Client: The target is an RNA polymerase sigma-70 region 2 domain-containing protein from an unclassified Streptomyces.

Its sequence, possibly a single domain: MTAHVDDLLVQIAHGSRNALAELYDLLAPLLLALLRSREGSMERACGDLVDAFARIWRRAPSYEPGHGGLEWVLDQATNADAPGRAT

The starting nanobody: EVQLVESGGGLVQPGGSLTLSCAASGFISGIGLMAWYRQAPGKKRELVAGIIEFDFKVYDDSVKGRFTISRDNAKNSVYLQMNSLRAEDTAVYYCARRGPRYAPDPRIVWGQGTLVTVSS

In silico complex, binder last:
């Protein structure tokens, strides 16, 4: 999973919408569950999920491959202002 | 400007089915959520179902297995198939569109609502 997420982020950084779709399939259920546990409501969690994937799309060019792609994705979902290495 | 128009509401018996439609007009771009909300008398408006980029679908626990959200991009439309309706599903149903909070227009766009009444 970790190496696969890293590869998807590289492809997303190069504009691959297919890679973004695959990342959705892989991680959106996990991210939604995490966000729901933090927010306490499905409505806010869905909004946060939209925001998270929009950030991933925008910030993927700044991600440094090999530095924990899954952890980076979780940071985009939970810490909107997190100072990731590639940002 | 985006406008949303709901249709398909009405009176139905318990156990019955209805299909709600939401037609969008105007420009819609970027990652966002198209959703159905409902508001029963005396209650807060609540999310019923949502559909996000790449057809990722979410449902409130109270409607899972009974309601199905879908999208037809050619018609700029979102649908809510409601089966096995119960009295507690009685509400005004609203279609809504939400983009990311940092988008140029972060406001939620609401339709005017369509009434669904489930009664014997």
């Amino acid at each position: 999973m970790t190496a696969h997420v890293d590869d998807l982020l590289v492809q997303i950084a190069h504009g691959s919408r297919n890679a973004l779709a695959e990342l959705y399939d892989l991680l959106a259920p996990l991210l939604l569950a995490l966000l729901r546990s933090r927010e306490g409501s499905m409505e806010r969690a869905c909004g946060d999920l939209v925001d998270a994937f929009a950030r991933i799309w925008r910030r993927a060019p700044s991600y440094e491959p090999g530095h924990g792609g899954l952890e980076w994705v979780l940071d985009q979902a939970t810490n909107a202002d997190a100072p990731g290495r590639a940002t | 400007e985006v406008q949303l128009v709901e249709s398909g509401g009405g009176l139905v018996q318990p156990g019955g089915s209805l299909t709600l439609s939401c037609a969008a007009s105007g420009f819609i771009s970027g990652i966002g959520l198209m959703a159905w909300y409902r508001q029963a008398p005396g209650k807060k408006r609540e999310l019923v179902a949502g559909i996000i980029e790449f057809d990722f679908k979410v449902y409130d626990d109270s409607v899972k297995g009974r309601f199905t959200i879908s999208r037809d991009n050619a018609k700029n439309s979102v649908y809510l198939q409601m089966n096995s309706l119960r009295a507690e599903d009685t509400a005004v149903y609203y279609c809504a569109r939400r983009g990311p909070r940092y988008a140029p227009d972060p406001r939620i766009v609401w339709g005017q609502g369509t009434l669904v009444t489930v009664s014997s």

What is the site like?

Consultant: It is mostly helical. The target's Leu20, Tyr24, Leu32, Leu49 and Val50 form a hydrophobic surface, accompanied by the charged Arg17, Glu43 and Asp51. All structures and binding outcomes here are computed, not measured. Numbering runs sequentially along each chain, without an antibody scheme, and each mutant is compared with the incumbent, the best design so far.

Client: The binder's Phe54, in CDR2, touches the target's Arg17, Leu20, Ala21 and Tyr24. What does F54V do?

Consultant: It ranks far lower. The mutant cannot be placed reliably, but valine is probably too short to cover that patch.

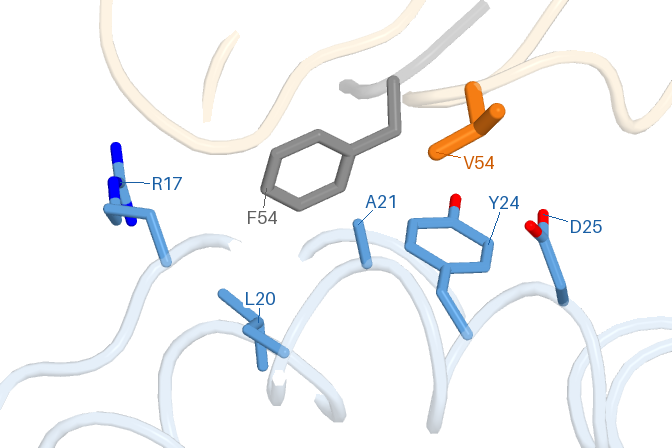
F54V, with the old side chain gray, the new one orange, and target residues including Leu20 and Tyr24 blue. Here and below, any dashes link polar atoms that lie close in one sampled model; the discussion ignores those that don't recur across predictions.

Client: And F56D? This CDR2 phenylalanine rests against the target's Ala28, Pro29, Leu32 and Leu49.

Consultant: That is a large predicted loss, with no dependable arrangement of the complex. Burying a carboxylate among nonpolar residues is likely costly.

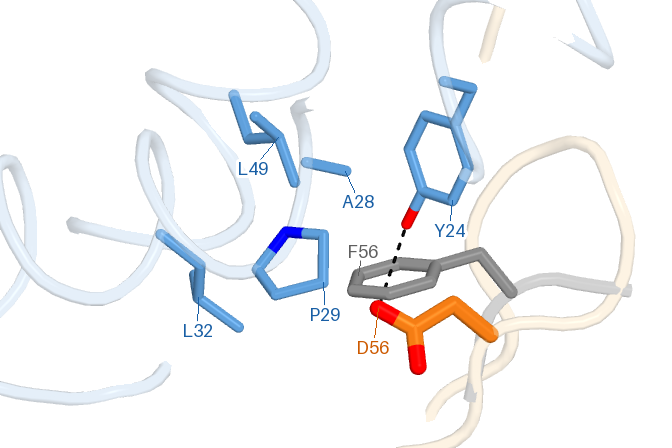
F56D beside the target's Ala28, Pro29, Leu32 and Leu49.

Client: I31L/V58A changes Ile31 in CDR1, which touches the target's Ala54, and Val58 in CDR2, which meets its Leu32 and Cys46.

Consultant: Computed binding goes down sharply, and the binder's position is uncertain. Altered branching or lost hydrophobic bulk could be responsible; the pair does not separate them.

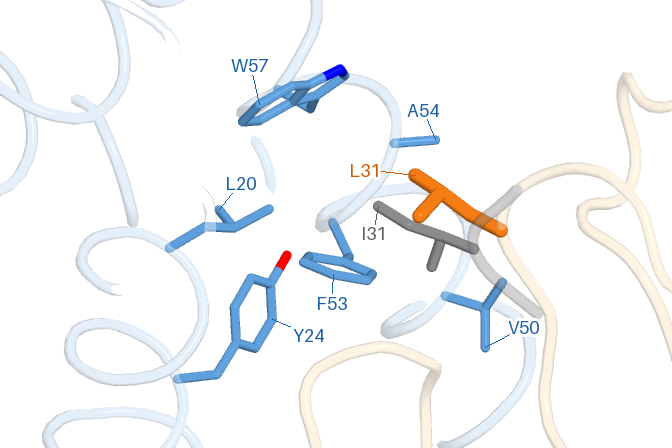
I31L near the target's Phe53, Ala54 and Trp57.

Client: In CDR2, Glu53 forms a salt bridge with the target's Arg17 and leans on its Tyr24. How does E53Q fare?

Consultant: It ranks lower. Glutamine keeps the Tyr24 contact but loses the bridge, and the binder's Phe54 also leaves Arg17. With size nearly unchanged, the missing charge is the likely cause.

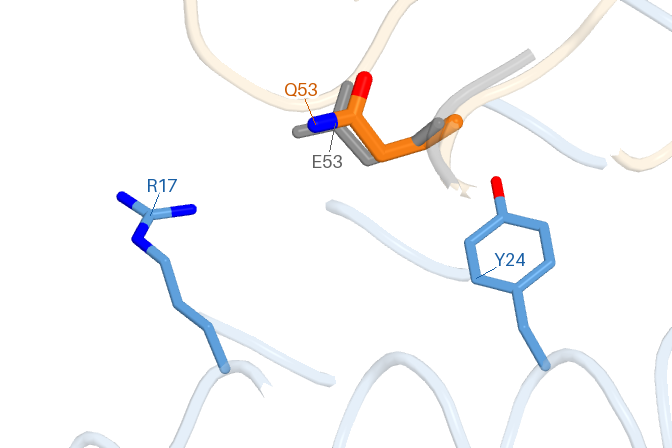
E53Q with the target's Arg17 and Tyr24.

Client: F54Q/P100G replaces the ring on the target's Leu20 patch and a CDR3 proline lying against the target's Val50 and Ala54.

Consultant: The pair is predicted to destabilize the complex. The binder shifts, its Gln54 only grazes the target's Asp25 and Pro29, and Gly100 has no lasting contact. Both substitutions remove nonpolar surface, so either could contribute.

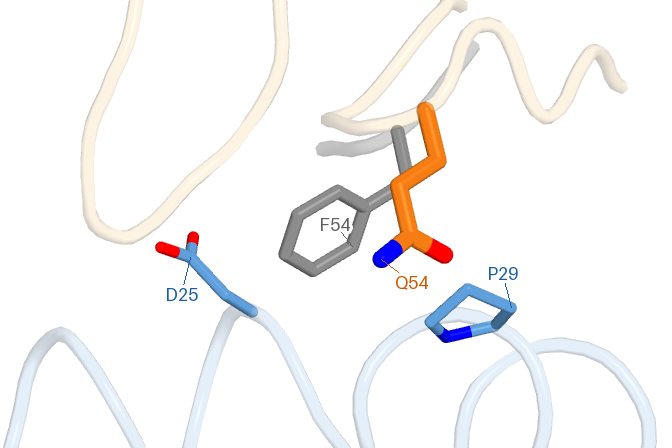
F54Q near the target's Asp25 and Pro29, with the old binder overlaid on the new pose.

Client: What about G99P? This CDR3 glycine just brushes the target's Val50 and Asp51.

Consultant: It ranks higher and becomes the incumbent. Pro99 has no consistent partner, and the binder's Phe54 loses the target's Arg17, so contacts do not explain the gain. Proline may stiffen the loop in a useful shape.

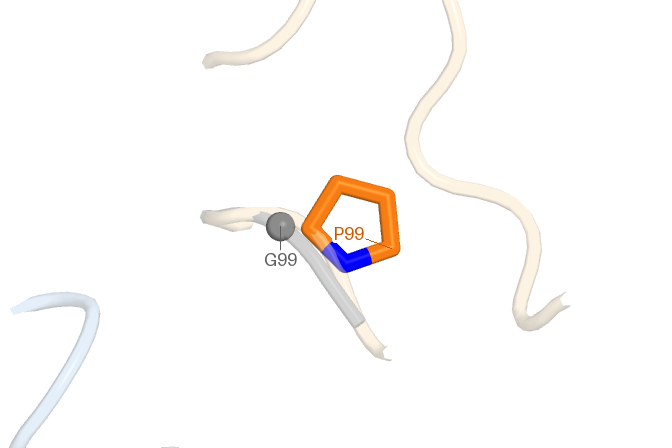
G99P, with no target residue near enough to draw.

Client: The binder's Ile52, in CDR2, now touches the target's Tyr24 and Val50. What happens with I52W?

Consultant: Computed binding goes down. Tryptophan adds the target's Cys46 and Leu49, while the binder's Arg98 loses a hydrogen bond to the backbone of the target's Gly47. Despite its reach, the double ring may be too bulky.

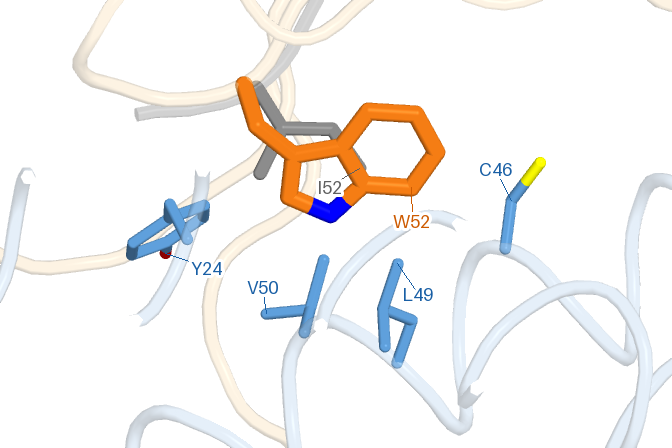
I52W among the target's Tyr24, Cys46, Leu49 and Val50.

Client: And I52F, replacing that same isoleucine?

Consultant: This is a predicted gain, carried forward with Pro99. Phe52 meets the target's Cys46, Leu49 and Val50, while the binder's Ile31 reaches the target's Trp57 and Phe54 regains Arg17. The Arg98 hydrogen bond disappears here too, so that alone cannot explain tryptophan's result. A single ring probably fits better.

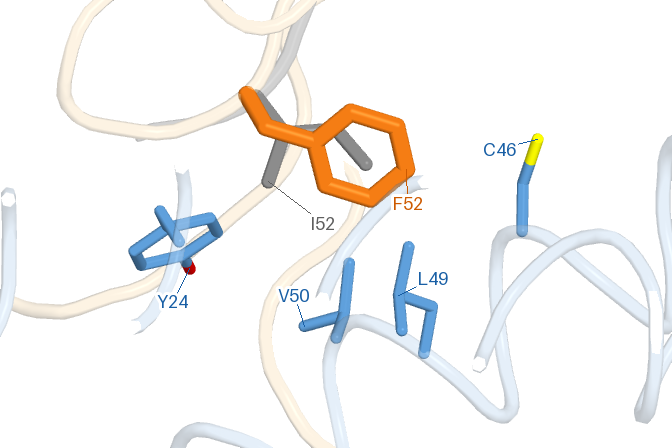
I52F among the target's Tyr24, Cys46, Leu49 and Val50.

Client: E53W puts an aromatic in place of the glutamate paired with the target's Arg17.

Consultant: The mutant ranks lower. Trp53 lies against the target's Arg17 and Leu20, but the salt bridge is gone and the binder's Phe54 loses both residues. Tryptophan seems to compete with its neighbor.

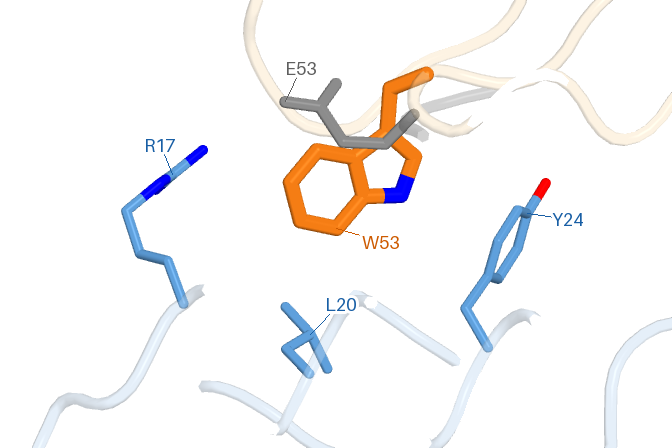
E53W beside the target's Arg17, Leu20 and Tyr24.

Client: What of F54I/V58A? The binder's Phe54 spans the patch from Arg17 to Tyr24, and its Val58 touches the target's Leu32 and Cys46.

Consultant: The predicted loss is large. Ile54 retains only the target's Ala21 and Tyr24, and Ala58 scarcely reaches valine's partners. Thinner packing at both positions may contribute.

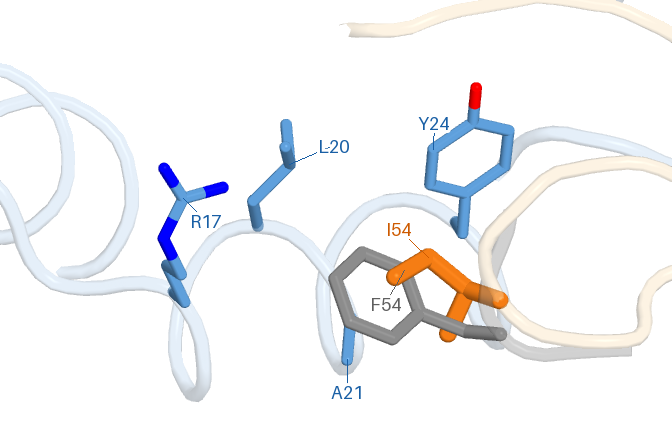
F54I facing the target's Arg17, Leu20, Ala21 and Tyr24.

Client: Arg101 in CDR3 touches the target's Asp51 and hydrogen-bonds to it through the binder's backbone. What does R101H do?

Consultant: Computed binding is essentially unchanged, and the incumbent stays. Histidine preserves both interactions, plausibly because a backbone bond does not require arginine.

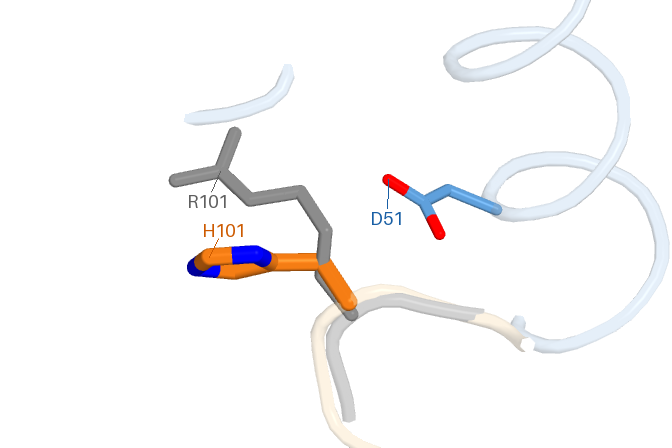
R101H next to the target's Asp51.

Client: V58I/P100N alters the valine on the target's Leu32 and Cys46, and the proline on its Val50 and Ala54.

Consultant: Together they are predicted to stabilize the complex, and both join the incumbent. Ile58 keeps Cys46, and Asn100 keeps Ala54. The binder's Tyr102 gains a hydrogen bond to the target's Arg55, although Arg101 now sits near that like charge. CDR3 may settle more favorably, but neither substitution can be credited alone.

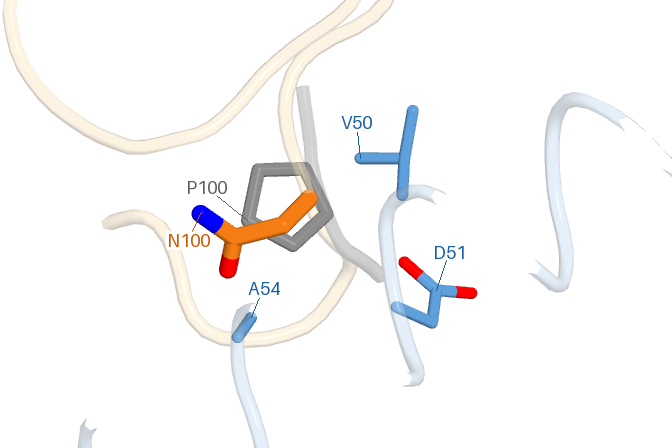
P100N near the target's Val50, Asp51 and Ala54.

Client: The binder's Ile31 now touches the target's Phe53 and Trp57, while Asn100 touches its Ala54. How does I31F/N100P compare?

Consultant: It ranks lower. Phe31 adds the target's Leu20 and Ala54, and Pro100 recovers Val50, so the contacts offer no clear explanation. Crowding by the ring or loss of asparagine could matter.

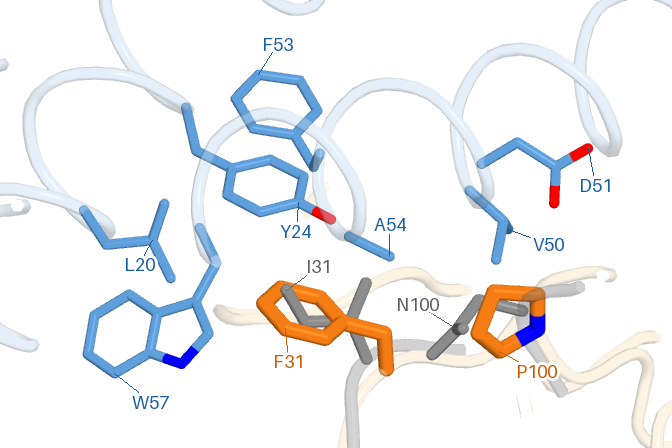
I31F/N100P with the target's Leu20, Val50, Phe53, Ala54 and Trp57.

Client: And E53A/N100W, changing the binder's partners for the target's Arg17 and Ala54?

Consultant: Computed binding goes down steeply. Ala53 holds only the target's Tyr24. Trp100 reaches Ala54 and Arg58, but the binder's Arg101 and Tyr102 lose some packing. The missing salt bridge probably hurts, and tryptophan may also disturb CDR3.

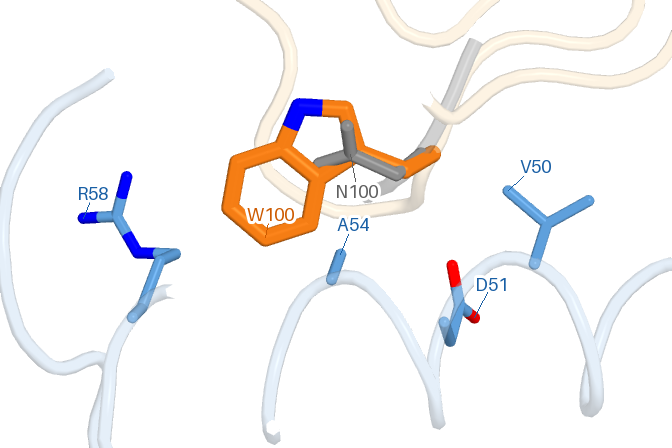
N100W beside the target's Ala54 and Arg58.

Client: What does I31L do alone, where isoleucine meets the target's Phe53 and Trp57?

Consultant: It ranks about level, so Ile31 stays. Leucine keeps Phe53 and trades Trp57 for the target's Leu20 and Ala54. That points toward V58A as the problem in I31L/V58A, though the surrounding sequence differs.

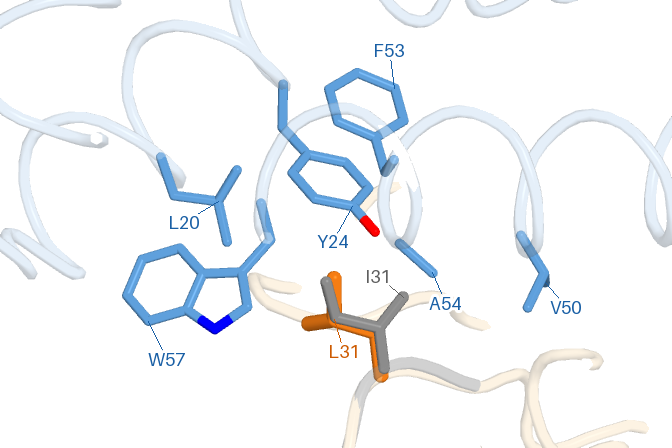
I31L near the target's Leu20, Phe53, Ala54 and Trp57.

Client: F52Y adds a hydroxyl to the ring lying against the target's Cys46, Leu49 and Val50.

Consultant: It brings a large predicted loss. No trustworthy placement emerges, but the hydroxyl may lack a hydrogen-bond partner in those nonpolar surroundings.

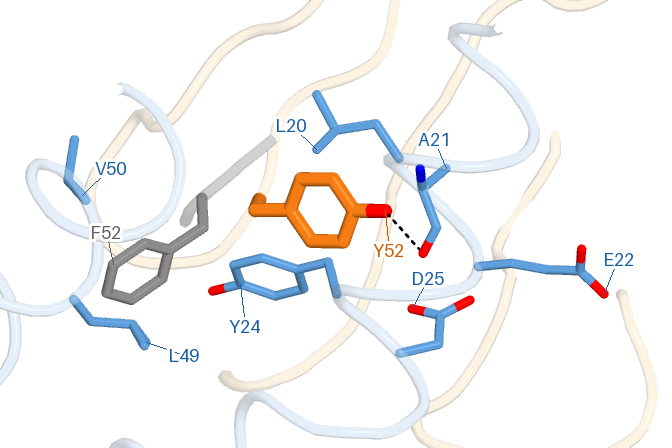
F52Y with target residues including Tyr24, Leu49 and Val50.

Client: How about F56R, at the ring covering the target's Ala28, Pro29, Leu32 and Leu49?

Consultant: It is predicted to destabilize the complex greatly, leaving the geometry unresolved. Given aspartate's similar result, this patch appears to disfavor either charge.

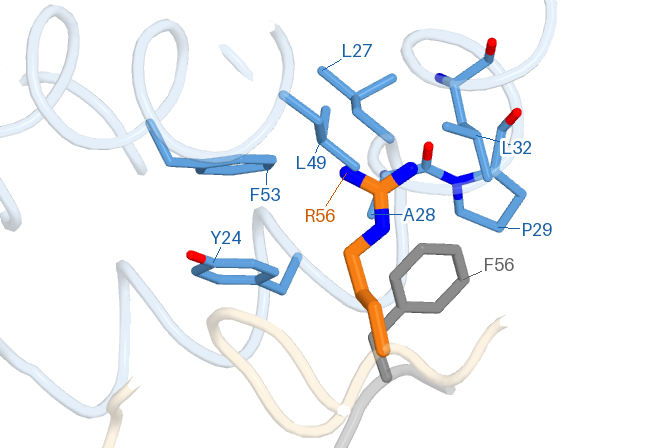
F56R overlaid on the earlier design's pose, near the target's Ala28, Pro29, Leu32 and Leu49.

Client: And F54L, where phenylalanine contacts the target's Arg17, Leu20, Ala21 and Tyr24?

Consultant: That mutant ranks far lower. Leucine keeps all but Arg17, and the binder's Glu53 loses Tyr24. Hydrophobicity alone seems insufficient without the ring's broad, flat face.

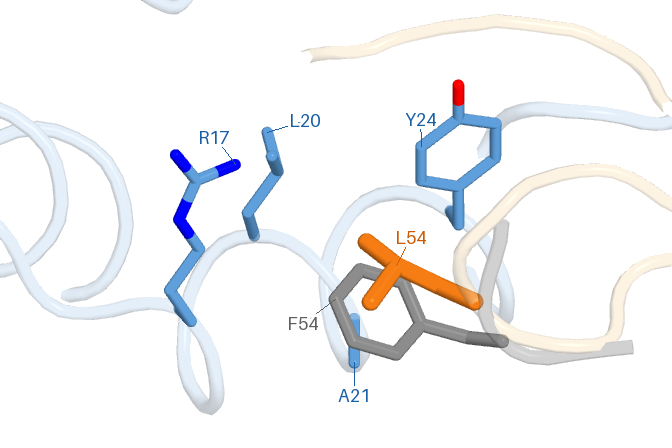
F54L facing the target's Arg17, Leu20, Ala21 and Tyr24.

Client: Which design ranks highest overall?

Consultant: The one carrying I52F/V58I/G99P/P100N. It ranks far higher than the start, and its interface is predicted with confidence.

Its sequence: EVQLVESGGGLVQPGGSLTLSCAASGFISGIGLMAWYRQAPGKKRELVAGIFEFDFKIYDDSVKGRFTISRDNAKNSVYLQMNSLRAEDTAVYYCARRPNRYAPDPRIVWGQGTLVTVSS

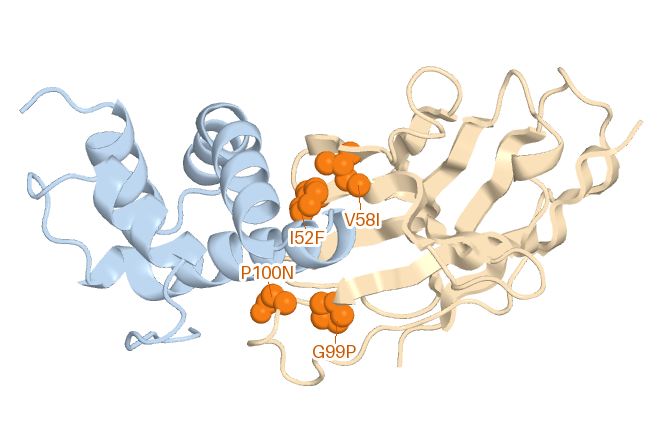
The final complex, with the target pale blue, the binder pale orange and side chains differing from the start as orange spheres.

Client: So what does this target want from a binder?

Consultant: The predictions favor a CDR2 with phenylalanines at 52, 54 and 56 covering the hydrophobic surface, and Glu53 pairing with the target's Arg17. Binder position 31 accepts isoleucine or leucine, and 58 appears to prefer a branched hydrophobic residue. In CDR3 they favor Pro99, plus Asn100 in combination with Ile58, while 101 tolerates histidine. The binder's Tyr37 and Arg98 make modelled polar contacts with the target's Glu43 and Asp51, respectively, though no substitution tests them.

They disfavor charge at 56, smaller side chains at 54, a hydroxyl or double ring at 52, and removing the acid at 53. Added bulk is best treated cautiously, since wider contact can accompany lower computed binding.